Researcher: The residue that stands out in this site is a tryptophan on one of the target's helices, a large aromatic side chain among mostly small neighbours such as alanine and glycine. The target is an Actinopolymorpha protein annotated as a chromosome segregation ATPase, possibly one domain of it. Its sequence is: MKAATPTGKAAVCARALAVQNSVGVLTAQDYTKVRNSQQNIAQVQKNLQSLQAVAPPEWKEQIAALSRAVSQLGKAIENLQGQATTAKAWQALGSAAEGVGKSTDNLRQSLSSTCPDLREGLAH
The binder is an antibody Fv, with heavy and light chains each numbered sequentially from 1. The starting design is: VH: EVQLQQSGAELARPGASVKLSCKASGYTYTADIMQWVKQRPGQGLEWIGAISLNIPFTRYIQNFKGKATLTADKSSSTAYMQLSSLASEDSAVYYCARLVFIDGDNFEEYWGQGTSVTVSS VL: DIVMTQSPASLSMAIGEKVTIRCITSTDAGGAVNWYQQKPGEPPKLLISEDGTLQPGVPSRFSSSGYGTDFVFTIENMLSEDVADYYCLQVRGPPATFGGGTKLEIK

Predicted complex (target, then binder):
């Protein structure tokens, strides 16, 4: 017996908002607290999987790109643990954080006509 | 051209607090890290800590034994250091130094001219 | 914290001579040591970054070597403009720590 799937714009936009909110939590945290970072990354990835399940095909690559950027950020945070003053560690973290920002903006732009409320959440 | 603009000299009484600023200008790079260094008169250099100006996270480095608190305003590319419970040993020149990343493993490091803090009894 | 022991504390050299300054870390710093020059009344200047990387605009007479705990900074053919204080900084582990400095003078 299939349960009714949330359909159309409402399902996509609700899950996109969850992604936006969890990325906001991830980008506001103190990365010296590695365990909290791992939890926040896992939450973003869970929300991206949920969005991927209902997203139209034309958005699936941008969702995957954000998922990859978030994974790269997680690796950069782990590399800072206990060894965090080298220039290479700072560079890797900066590059990964920029990647998350760019991928989030690309996804938001792709969804902006379908989910106009996302613009307000990211503009701040 | 990258420039750093540090706030002006501070004269303070023992027990007070001061907040120093260091504003970065020029392009924003992949990573933009502001470091702080202390130099007492006639003494060597002492590293205090560092904070990001453009990574969308707060600070990576702890404060200087409760004496220094580092913050940043990322929209203005300005780093701050608050020194609390001032004593005579806090009289020093405080430098900021900006570490910026150009490409791959290439970096540049730029220094401010320093802010003099004088604690008079 | 990683302790940096820098020697000598002062050094007098004639123009054209080779300058050698050493830094020893208390624990393994890998190649994560920077070298700075500071002239009177000026902020420090980064000359050499991690793994002996010479910074742009720094003359090739400056160099460094070392890995692990023992690091050496060298000026070939000292010039009068090289009169300054010199510092090593390890950046391997927080906090970063400076050596005590070396005052370089002309003999």
């Amino acid at each position: 017996m299939k349960a009714a799937t949330p359909t159309g714009k409402a399902a996509v936009c609700a899950r996109a908002l969850a992604v936006q909110n969890s990325v906001g939590v991830l980008t506001a945290q103190d990365y010296t607290k590695v365990r909290n970072s791992q939890q926040n990354i896992a939450q973003v990835q869970k929300n991206l999987q949920s969005l991927q399940a209902v997203a139209p095909p034309e958005w699936k690559e941008q969702i995957a790109a954000l998922s990859r950027a978030v994974s790269q950020l997680g690796k950069a945070i782990e590399n800072l643990q206990g060894q965090a003053t080298t220039a290479k560690a700072w560079q890797a973290l900066g590059s990964a954080a920029e990647g998350v920002g760019k991928s989030t903006d690309n996804l938001r732009q792709s969804l902006s006509s379908t989910c106009p409320d996302l613009r307000e959440g990211l503009a701040h | 051209e990258v420039q750093l603009q540090q706030s002006g000299a501070e004269l303070a009484r023992p027990g007070a607090s001061v907040k120093l600023s260091c504003k970065a200008s020029g392009y924003t790079y992949t990573a933009d890290i502001m470091q702080w260094v202390k130099q007492r008169p006639g003494q060597g250099l002492e590293w205090i800590g560092a904070i990001s100006l453009n990574i969308p996270f707060t600070r990576y480095i702890q404060n200087f034994k409760g004496k220094a608190t580092l913050t940043a305003d990322k929209s203005s590319s300005t780093a701050y250091m608050q020194l609390s419970s001032l004593a005579s040993e806090d009289s020093a020149v405080y430098y900021c130094a900006r570490l910026v990343f150009i490409d791959g493993d290439n970096f540049e490091e730029y220094w401010g001219q320093g802010t003099s803090v004088t604690v008079s009894s | 914290d990683i302790v940096m022991t820098q020697s000598p504390a002062s050094l007098s050299m004639a123009i054209g001579e080779k300058v050698t300054i050493r830094c020893i870390t208390s624990t393994d710093a890998g190649g994560a040591v920077n070298w700075y020059q500071q002239k009177p009344g000026e902020p420090p200047k980064l000359l050499i970054s991690e793994d002996g990387t010479l910074q742009p605009g720094v003359p090739s007479r400056f160099s460094s070597s070392g890995y692990g705990t023992d690091f050496v900074f060298t000026i070939e053919n000292m010039l009068s403009e090289d009169v300054a204080d010199y510092y090593c900084l390890q950046v391997r582990g927080p906090p970063a720590t400076f050596g005590g400095g070396t005052k370089l003078e002309i003999k």
What are we judging it by?

Modeller: By computation alone. Nobody has measured an affinity here: the structures are modelled, and every statement about binding is a prediction. The tryptophan is W90 of the target. The starting design is the first incumbent, and it has no pose against the target that the model trusts. Each step tries one mutation on the incumbent.

Researcher: Start in the second CDR loop of the heavy chain. Does F to Y at position 57 bring about stronger binding than the incumbent's?

Modeller: No; predicted binding matches the incumbent's, which stays unchanged. The mutation adds a hydroxyl to an aromatic ring, but neither version settles into a trustworthy pose. With no reliable contacts to compare, this step says little about the position itself.

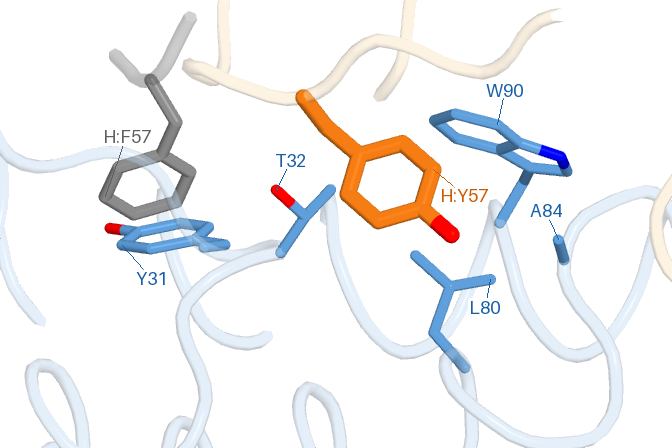
Heavy F57Y, with the old side chain in gray, the new one in orange and target residues Y31, T32, L80, A84 and W90 in blue; the old binder is laid onto the new pose. Dashes in these pictures mark polar contacts in a single prediction; a bond that most other predictions lack is treated as absent in the text.

Researcher: Now the first CDR loop of the heavy chain. Statement: I to W at position 33 would impair recognition of the target. True?

Modeller: Not true; predicted recognition stays steady, and the incumbent keeps I33. A branched aliphatic side chain gives way to the largest aromatic one, yet the model still finds no dependable placement. The contacts offer no explanation.

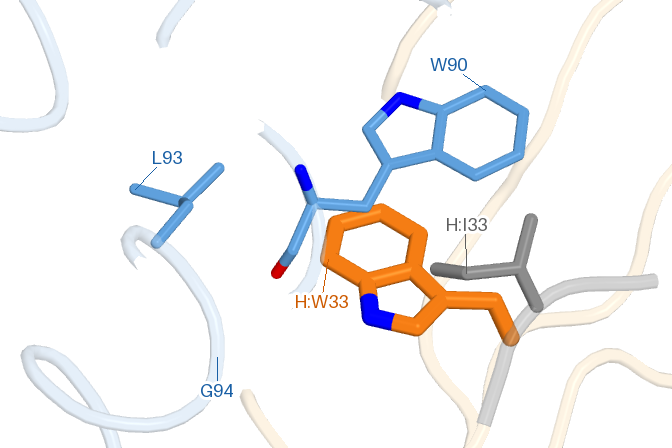
Heavy I33W, shown with target residues W90, L93 and G94.

Researcher: Same position, different ring. What does I to F at heavy position 33 do to binding?

Modeller: It strengthens predicted binding by a large margin, and F33 joins the incumbent. The design now has a usable pose, in which heavy F33 packs against the target's W90. A plausible reading is that a flat aromatic ring suits W90 better than isoleucine does, while tryptophan may be too bulky for the space.

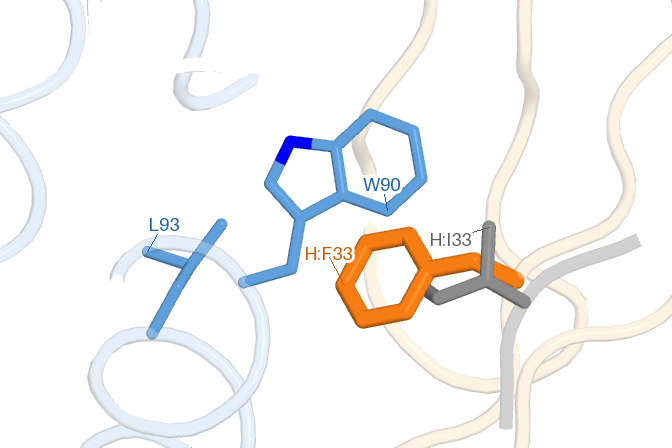
Heavy I33F, shown with target residues W90 and L93.

Researcher: Back to the second heavy CDR. True or false: with P to Y at position 56, the binder no longer binds the target as well as the incumbent?

Modeller: True; it is predicted to bind far less well, so P56 stays. In the incumbent, heavy P56 sits against the target's Q29 and Y31, and its backbone hydrogen-bonds with the backbone of Y31. With tyrosine the confident pose disappears. Perhaps the larger side chain cannot fit where the compact proline does.

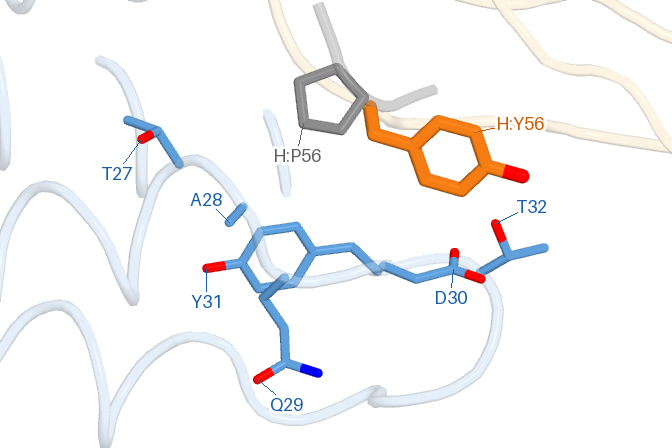
Heavy P56Y, shown with target residues T27, A28, Q29, D30, Y31 and T32.

Researcher: Position 35 lies in the first heavy CDR. Is Q to A there likely to hurt the interaction with the target?

Modeller: Yes, it likely hurts it badly, and the incumbent keeps Q35. Heavy Q35 rests against the target's W90; alanine leaves the model without a reliable pose. The likely reason is size: alanine is too short to replace the surface that glutamine offers W90.

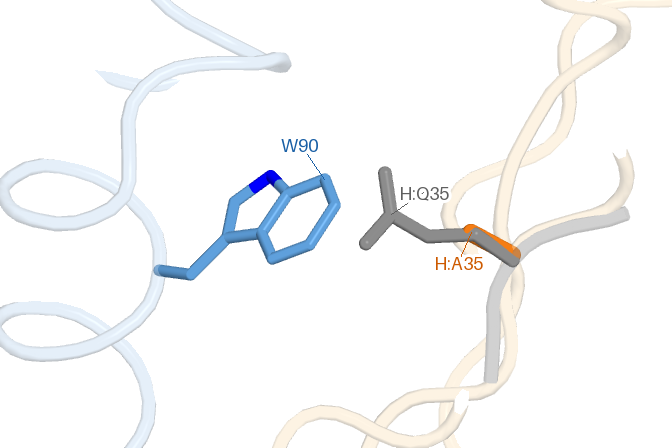
Heavy Q35A, shown with target residue W90.

Researcher: Return to heavy position 56 with a smaller polar side chain. Does P to Q bring about stronger binding than the incumbent's?

Modeller: No, predicted binding weakens greatly, and proline remains. The contacts with the target's Q29 and Y31 are again lost along with the pose. Since tyrosine and glutamine both fail in the predictions, the position seems to favor proline's compact, nonpolar shape, not merely a side chain below a certain size.

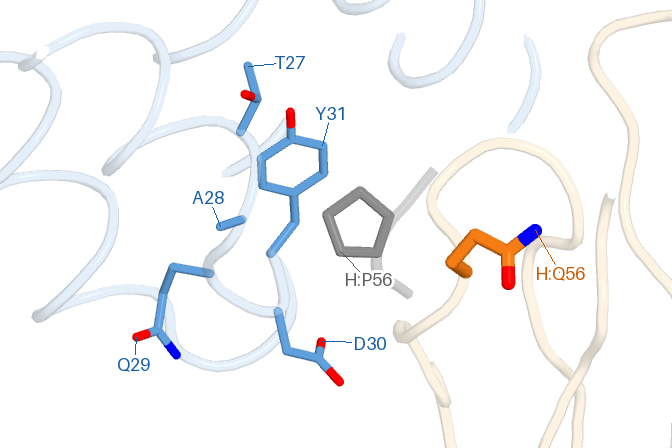
Heavy P56Q, laid onto the earlier design's pose, with target residues T27, A28, Q29, D30 and Y31.

Researcher: Over to the light chain's third CDR. Statement: R to F at position 92 would impair recognition of the target. True?

Modeller: True, predicted recognition would be severely impaired, so R92 stays. Light R92 makes only slight contact with the target's Q83, A84, T85 and T86, and phenylalanine leaves no confident pose. The swap removes a positive charge and adds a greasy ring, but contacts this light do not account for so large a drop.

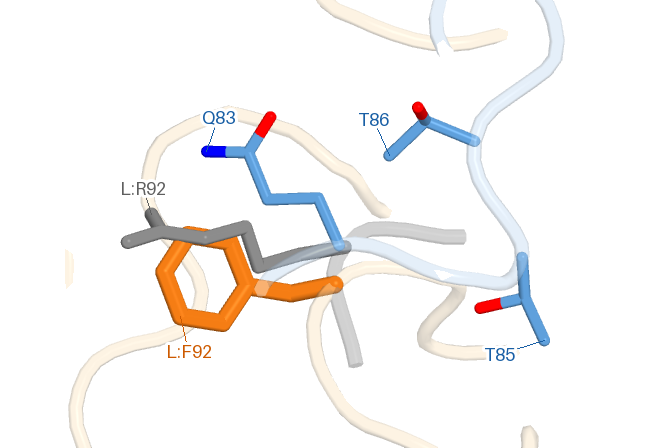
Light R92F, shown with target residues Q83, T85 and T86.

Researcher: Two residues along the same loop, what does P to I at light position 94 do to binding?

Modeller: It weakens predicted binding by a wide margin, and the incumbent keeps P94. The proline only grazes the target's A84 and T85, yet isoleucine costs the design its pose. Both side chains are nonpolar, so polarity is no explanation, and the contacts do not supply another.

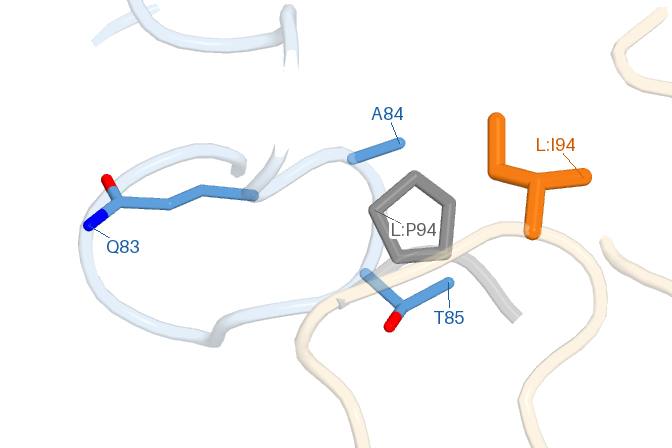
Light P94I, shown with target residues Q83, A84 and T85.

Researcher: In the first heavy CDR, true or false: with Y to V at position 29, the binder no longer binds the target as well as the incumbent?

Modeller: False; it is predicted to bind about as well, though not better, so Y29 is kept. Heavy Y29 has just a glancing contact with the target's E98, and valine has no steady contact at all. Presumably there is little here to lose.

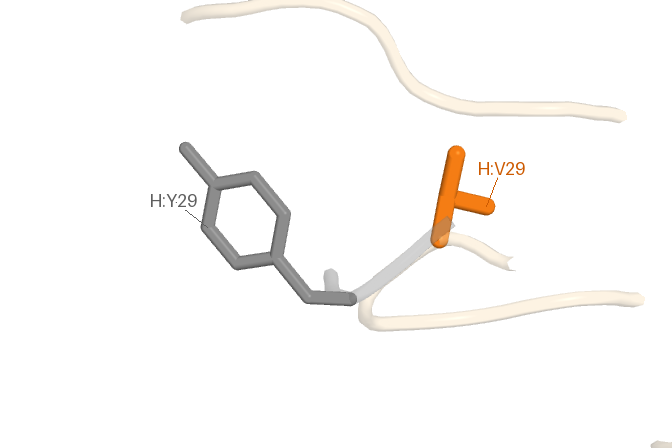
Heavy Y29V, with the old binder laid onto the new pose and no target residue near enough to be drawn.

Researcher: The third heavy CDR next. Is L to Y at position 99 likely to hurt the interaction with the target?

Modeller: No, the predicted interaction stays about the same, and L99 remains in the incumbent. Heavy L99 packs against the target's A87 and W90; tyrosine gives up A87 but keeps W90. Retaining the contact with W90 may be what holds the prediction level.

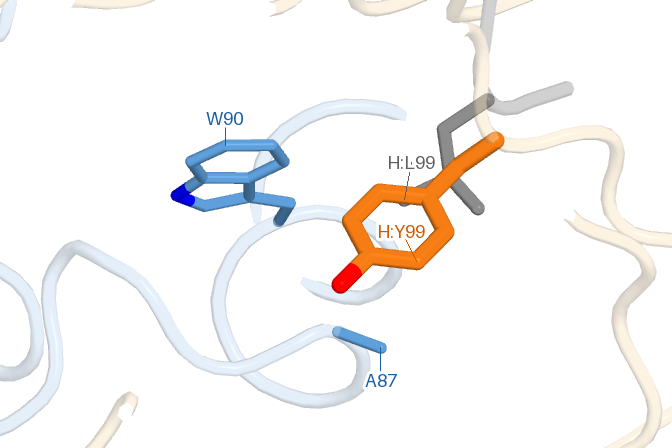
Heavy L99Y, shown with target residues A87 and W90.

Researcher: In the second light CDR, does D to R at position 51 bring about stronger binding than the incumbent's?

Modeller: No, predicted binding weakens, and D51 stays. Light D51 forms a salt bridge with the target's K88, whereas R51 has no steady contact with the target. Charge is the likely reason: the mutation puts a positive side chain where a negative one had been pairing with a lysine.

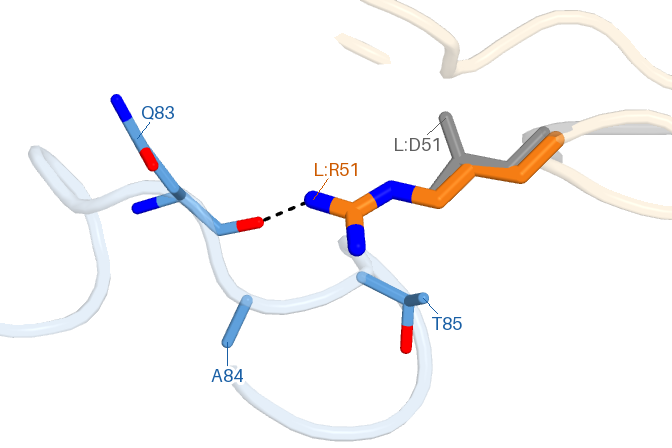
Light D51R, with the old binder laid onto the new pose and target residues Q83, A84 and T85.

Researcher: Again the third heavy CDR. Statement: F to S at position 101 would impair recognition of the target. True?

Modeller: True, predicted recognition would be severely impaired, and F101 is retained. That phenylalanine packs against the target's A87, W90 and Q91. With serine, the confident pose is gone. A small polar side chain probably cannot replace the broad nonpolar surface of the ring.

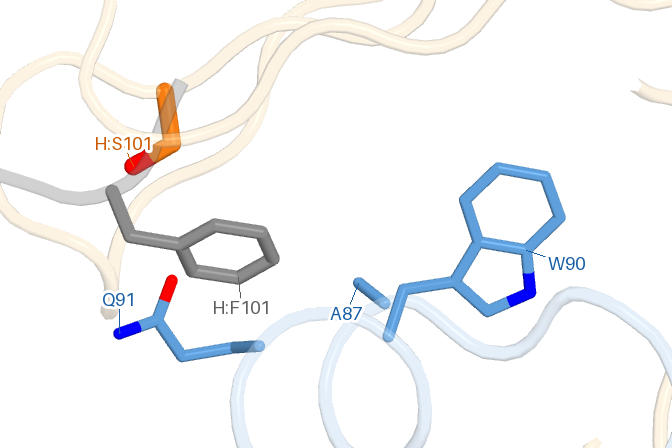
Heavy F101S, shown with target residues A87, W90 and Q91.

Researcher: The incumbent has changed since the first step, so take that mutation again. What does F to Y at heavy position 57 do to binding now?

Modeller: It strengthens predicted binding, and Y57 enters the incumbent. F57 already packs against the target's T32, L80, W90 and L93. Y57 keeps all four contacts and adds side-chain hydrogen bonds to W90 and to the backbone of A84. Elsewhere, heavy L99 loses its contact with A87. The gain probably comes from the tyrosine hydroxyl, which phenylalanine lacks.

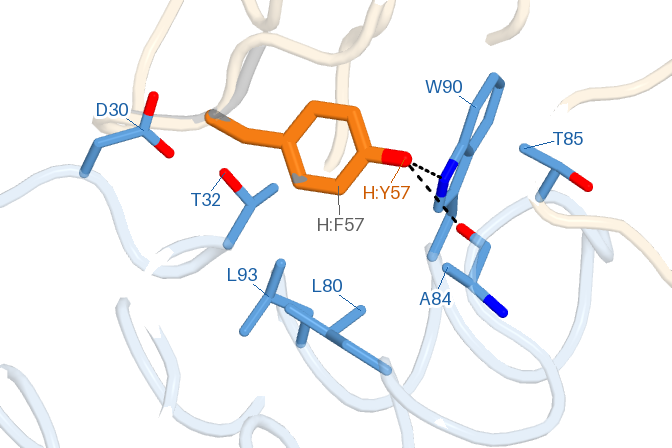
Heavy F57Y on the current incumbent, shown with target residues D30, T32, L80, A84, T85, W90 and L93.

Researcher: With that background, true or false: with L to W at heavy position 99, the binder no longer binds the target as well as the incumbent?

Modeller: True; it is predicted to bind far less well, so L99 stays. Yet the contacts look richer: L99 touches only the target's W90, while W99 reaches T86, A87 and W90, and light V91 also gains packing on T85. The contact list therefore does not explain the loss. Crowding by the larger side chain is possible, but not shown.

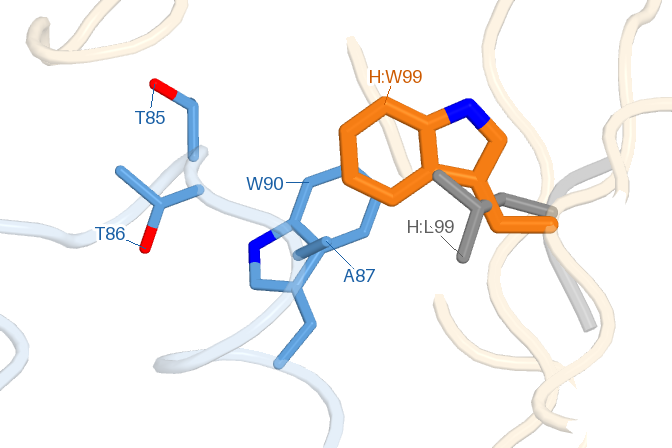
Heavy L99W, shown with target residues T85, T86, A87 and W90.

Researcher: In the third light CDR, is P to Y at position 95 likely to hurt the interaction with the target?

Modeller: No, it should actually help according to the prediction, and Y95 joins the incumbent. The residue's own contact hardly changes: proline and tyrosine both just brush the target's T85. Around it, light E50 gains packing on A87, and light G93 gains a backbone-to-backbone hydrogen bond with A84, while light P94 loses its packing on A84. The benefit may be indirect, but its cause remains unclear.

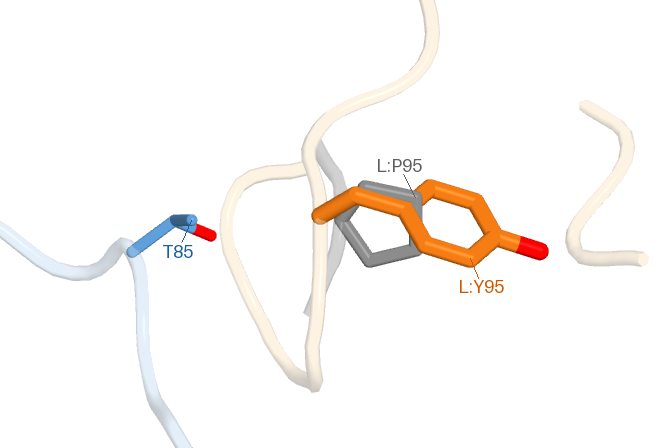
Light P95Y, shown with target residue T85.

Researcher: Light E50, in the second CDR, has just come up. Does E to V there bring about stronger binding than the incumbent's?

Modeller: No, predicted binding weakens, and E50 stays. The glutamate packs against the target's T86 and A87, and its side chain hydrogen-bonds to the backbone of A87. Valine packs on T85 instead. Heavy R59 gains a hydrogen bond to the backbone of L80, but light R92 loses one to the backbone of G82. A likely factor is that valine's nonpolar side chain cannot make glutamate's hydrogen bond.

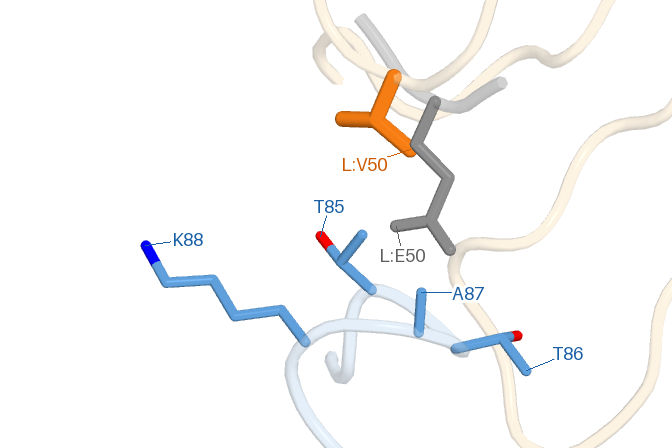
Light E50V, shown with target residues T85, T86, A87 and K88.

Researcher: Heavy position 99 once more, this time with a charge. Statement: L to E would impair recognition of the target. True?

Modeller: True, predicted recognition would be severely impaired, and leucine is kept. L99 packs against the target's W90; with glutamate no confident pose remains. A negatively charged side chain is probably a poor substitute for a nonpolar one beside that aromatic ring.

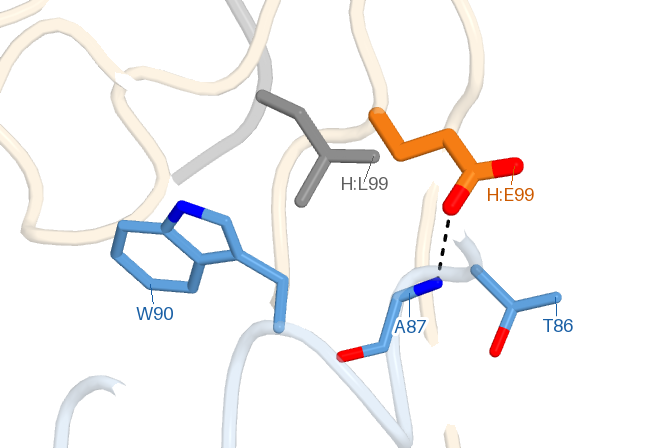
Heavy L99E, shown with target residues T86, A87 and W90.

Researcher: Which design is the best overall?

Modeller: The incumbent after this last step, which carries three mutations from the start: I to F at heavy position 33, F to Y at heavy position 57, and P to Y at light position 95. It is predicted to bind far better than the starting design, with a confident modelled interface. Its sequence is: VH: EVQLQQSGAELARPGASVKLSCKASGYTYTADFMQWVKQRPGQGLEWIGAISLNIPYTRYIQNFKGKATLTADKSSSTAYMQLSSLASEDSAVYYCARLVFIDGDNFEEYWGQGTSVTVSS VL: DIVMTQSPASLSMAIGEKVTIRCITSTDAGGAVNWYQQKPGEPPKLLISEDGTLQPGVPSRFSSSGYGTDFVFTIENMLSEDVADYYCLQVRGPYATFGGGTKLEIK

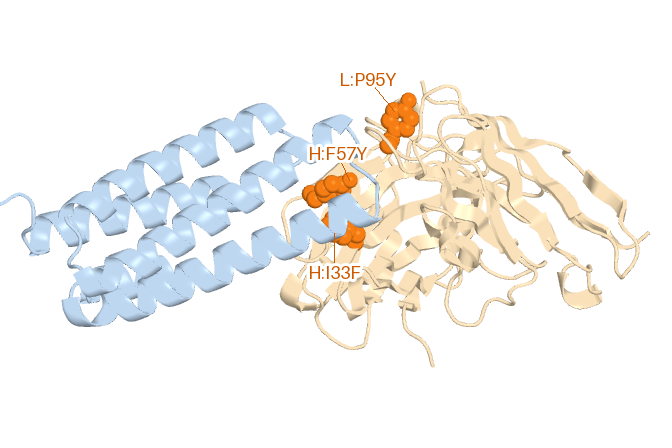
The whole final complex, with the target in pale blue, the binder in pale orange and the side chains that differ from the start as orange spheres.

Researcher: What does this target want from a binder?

Modeller: Above all, the predictions favor a close, largely nonpolar surround for the target's W90. Heavy F33, L99 and F101 pack there, joined by the longer Q35. At 33, phenylalanine is favored over isoleucine and tryptophan. At 99, leucine or tyrosine serves, while tryptophan and glutamate are disfavored. Shortening Q35 to alanine or F101 to serine is best avoided.

Heavy position 57 wants an aromatic ring with a hydroxyl, though that advantage appears only once the design has a reliable pose. Heavy 56 wants proline, beside the target's Q29 and Y31.

On the light chain, the predictions favor keeping acidic side chains at 50 and 51, the first hydrogen-bonding to the backbone of A87 and the second pairing with K88. Avoid valine at 50 and a positive charge at 51. Arginine at 92 and proline at 94 are also worth keeping, though their contacts do not fully show why. Tyrosine at 95 helps for reasons that remain uncertain. Heavy position 29 matters little, at least when tyrosine becomes valine.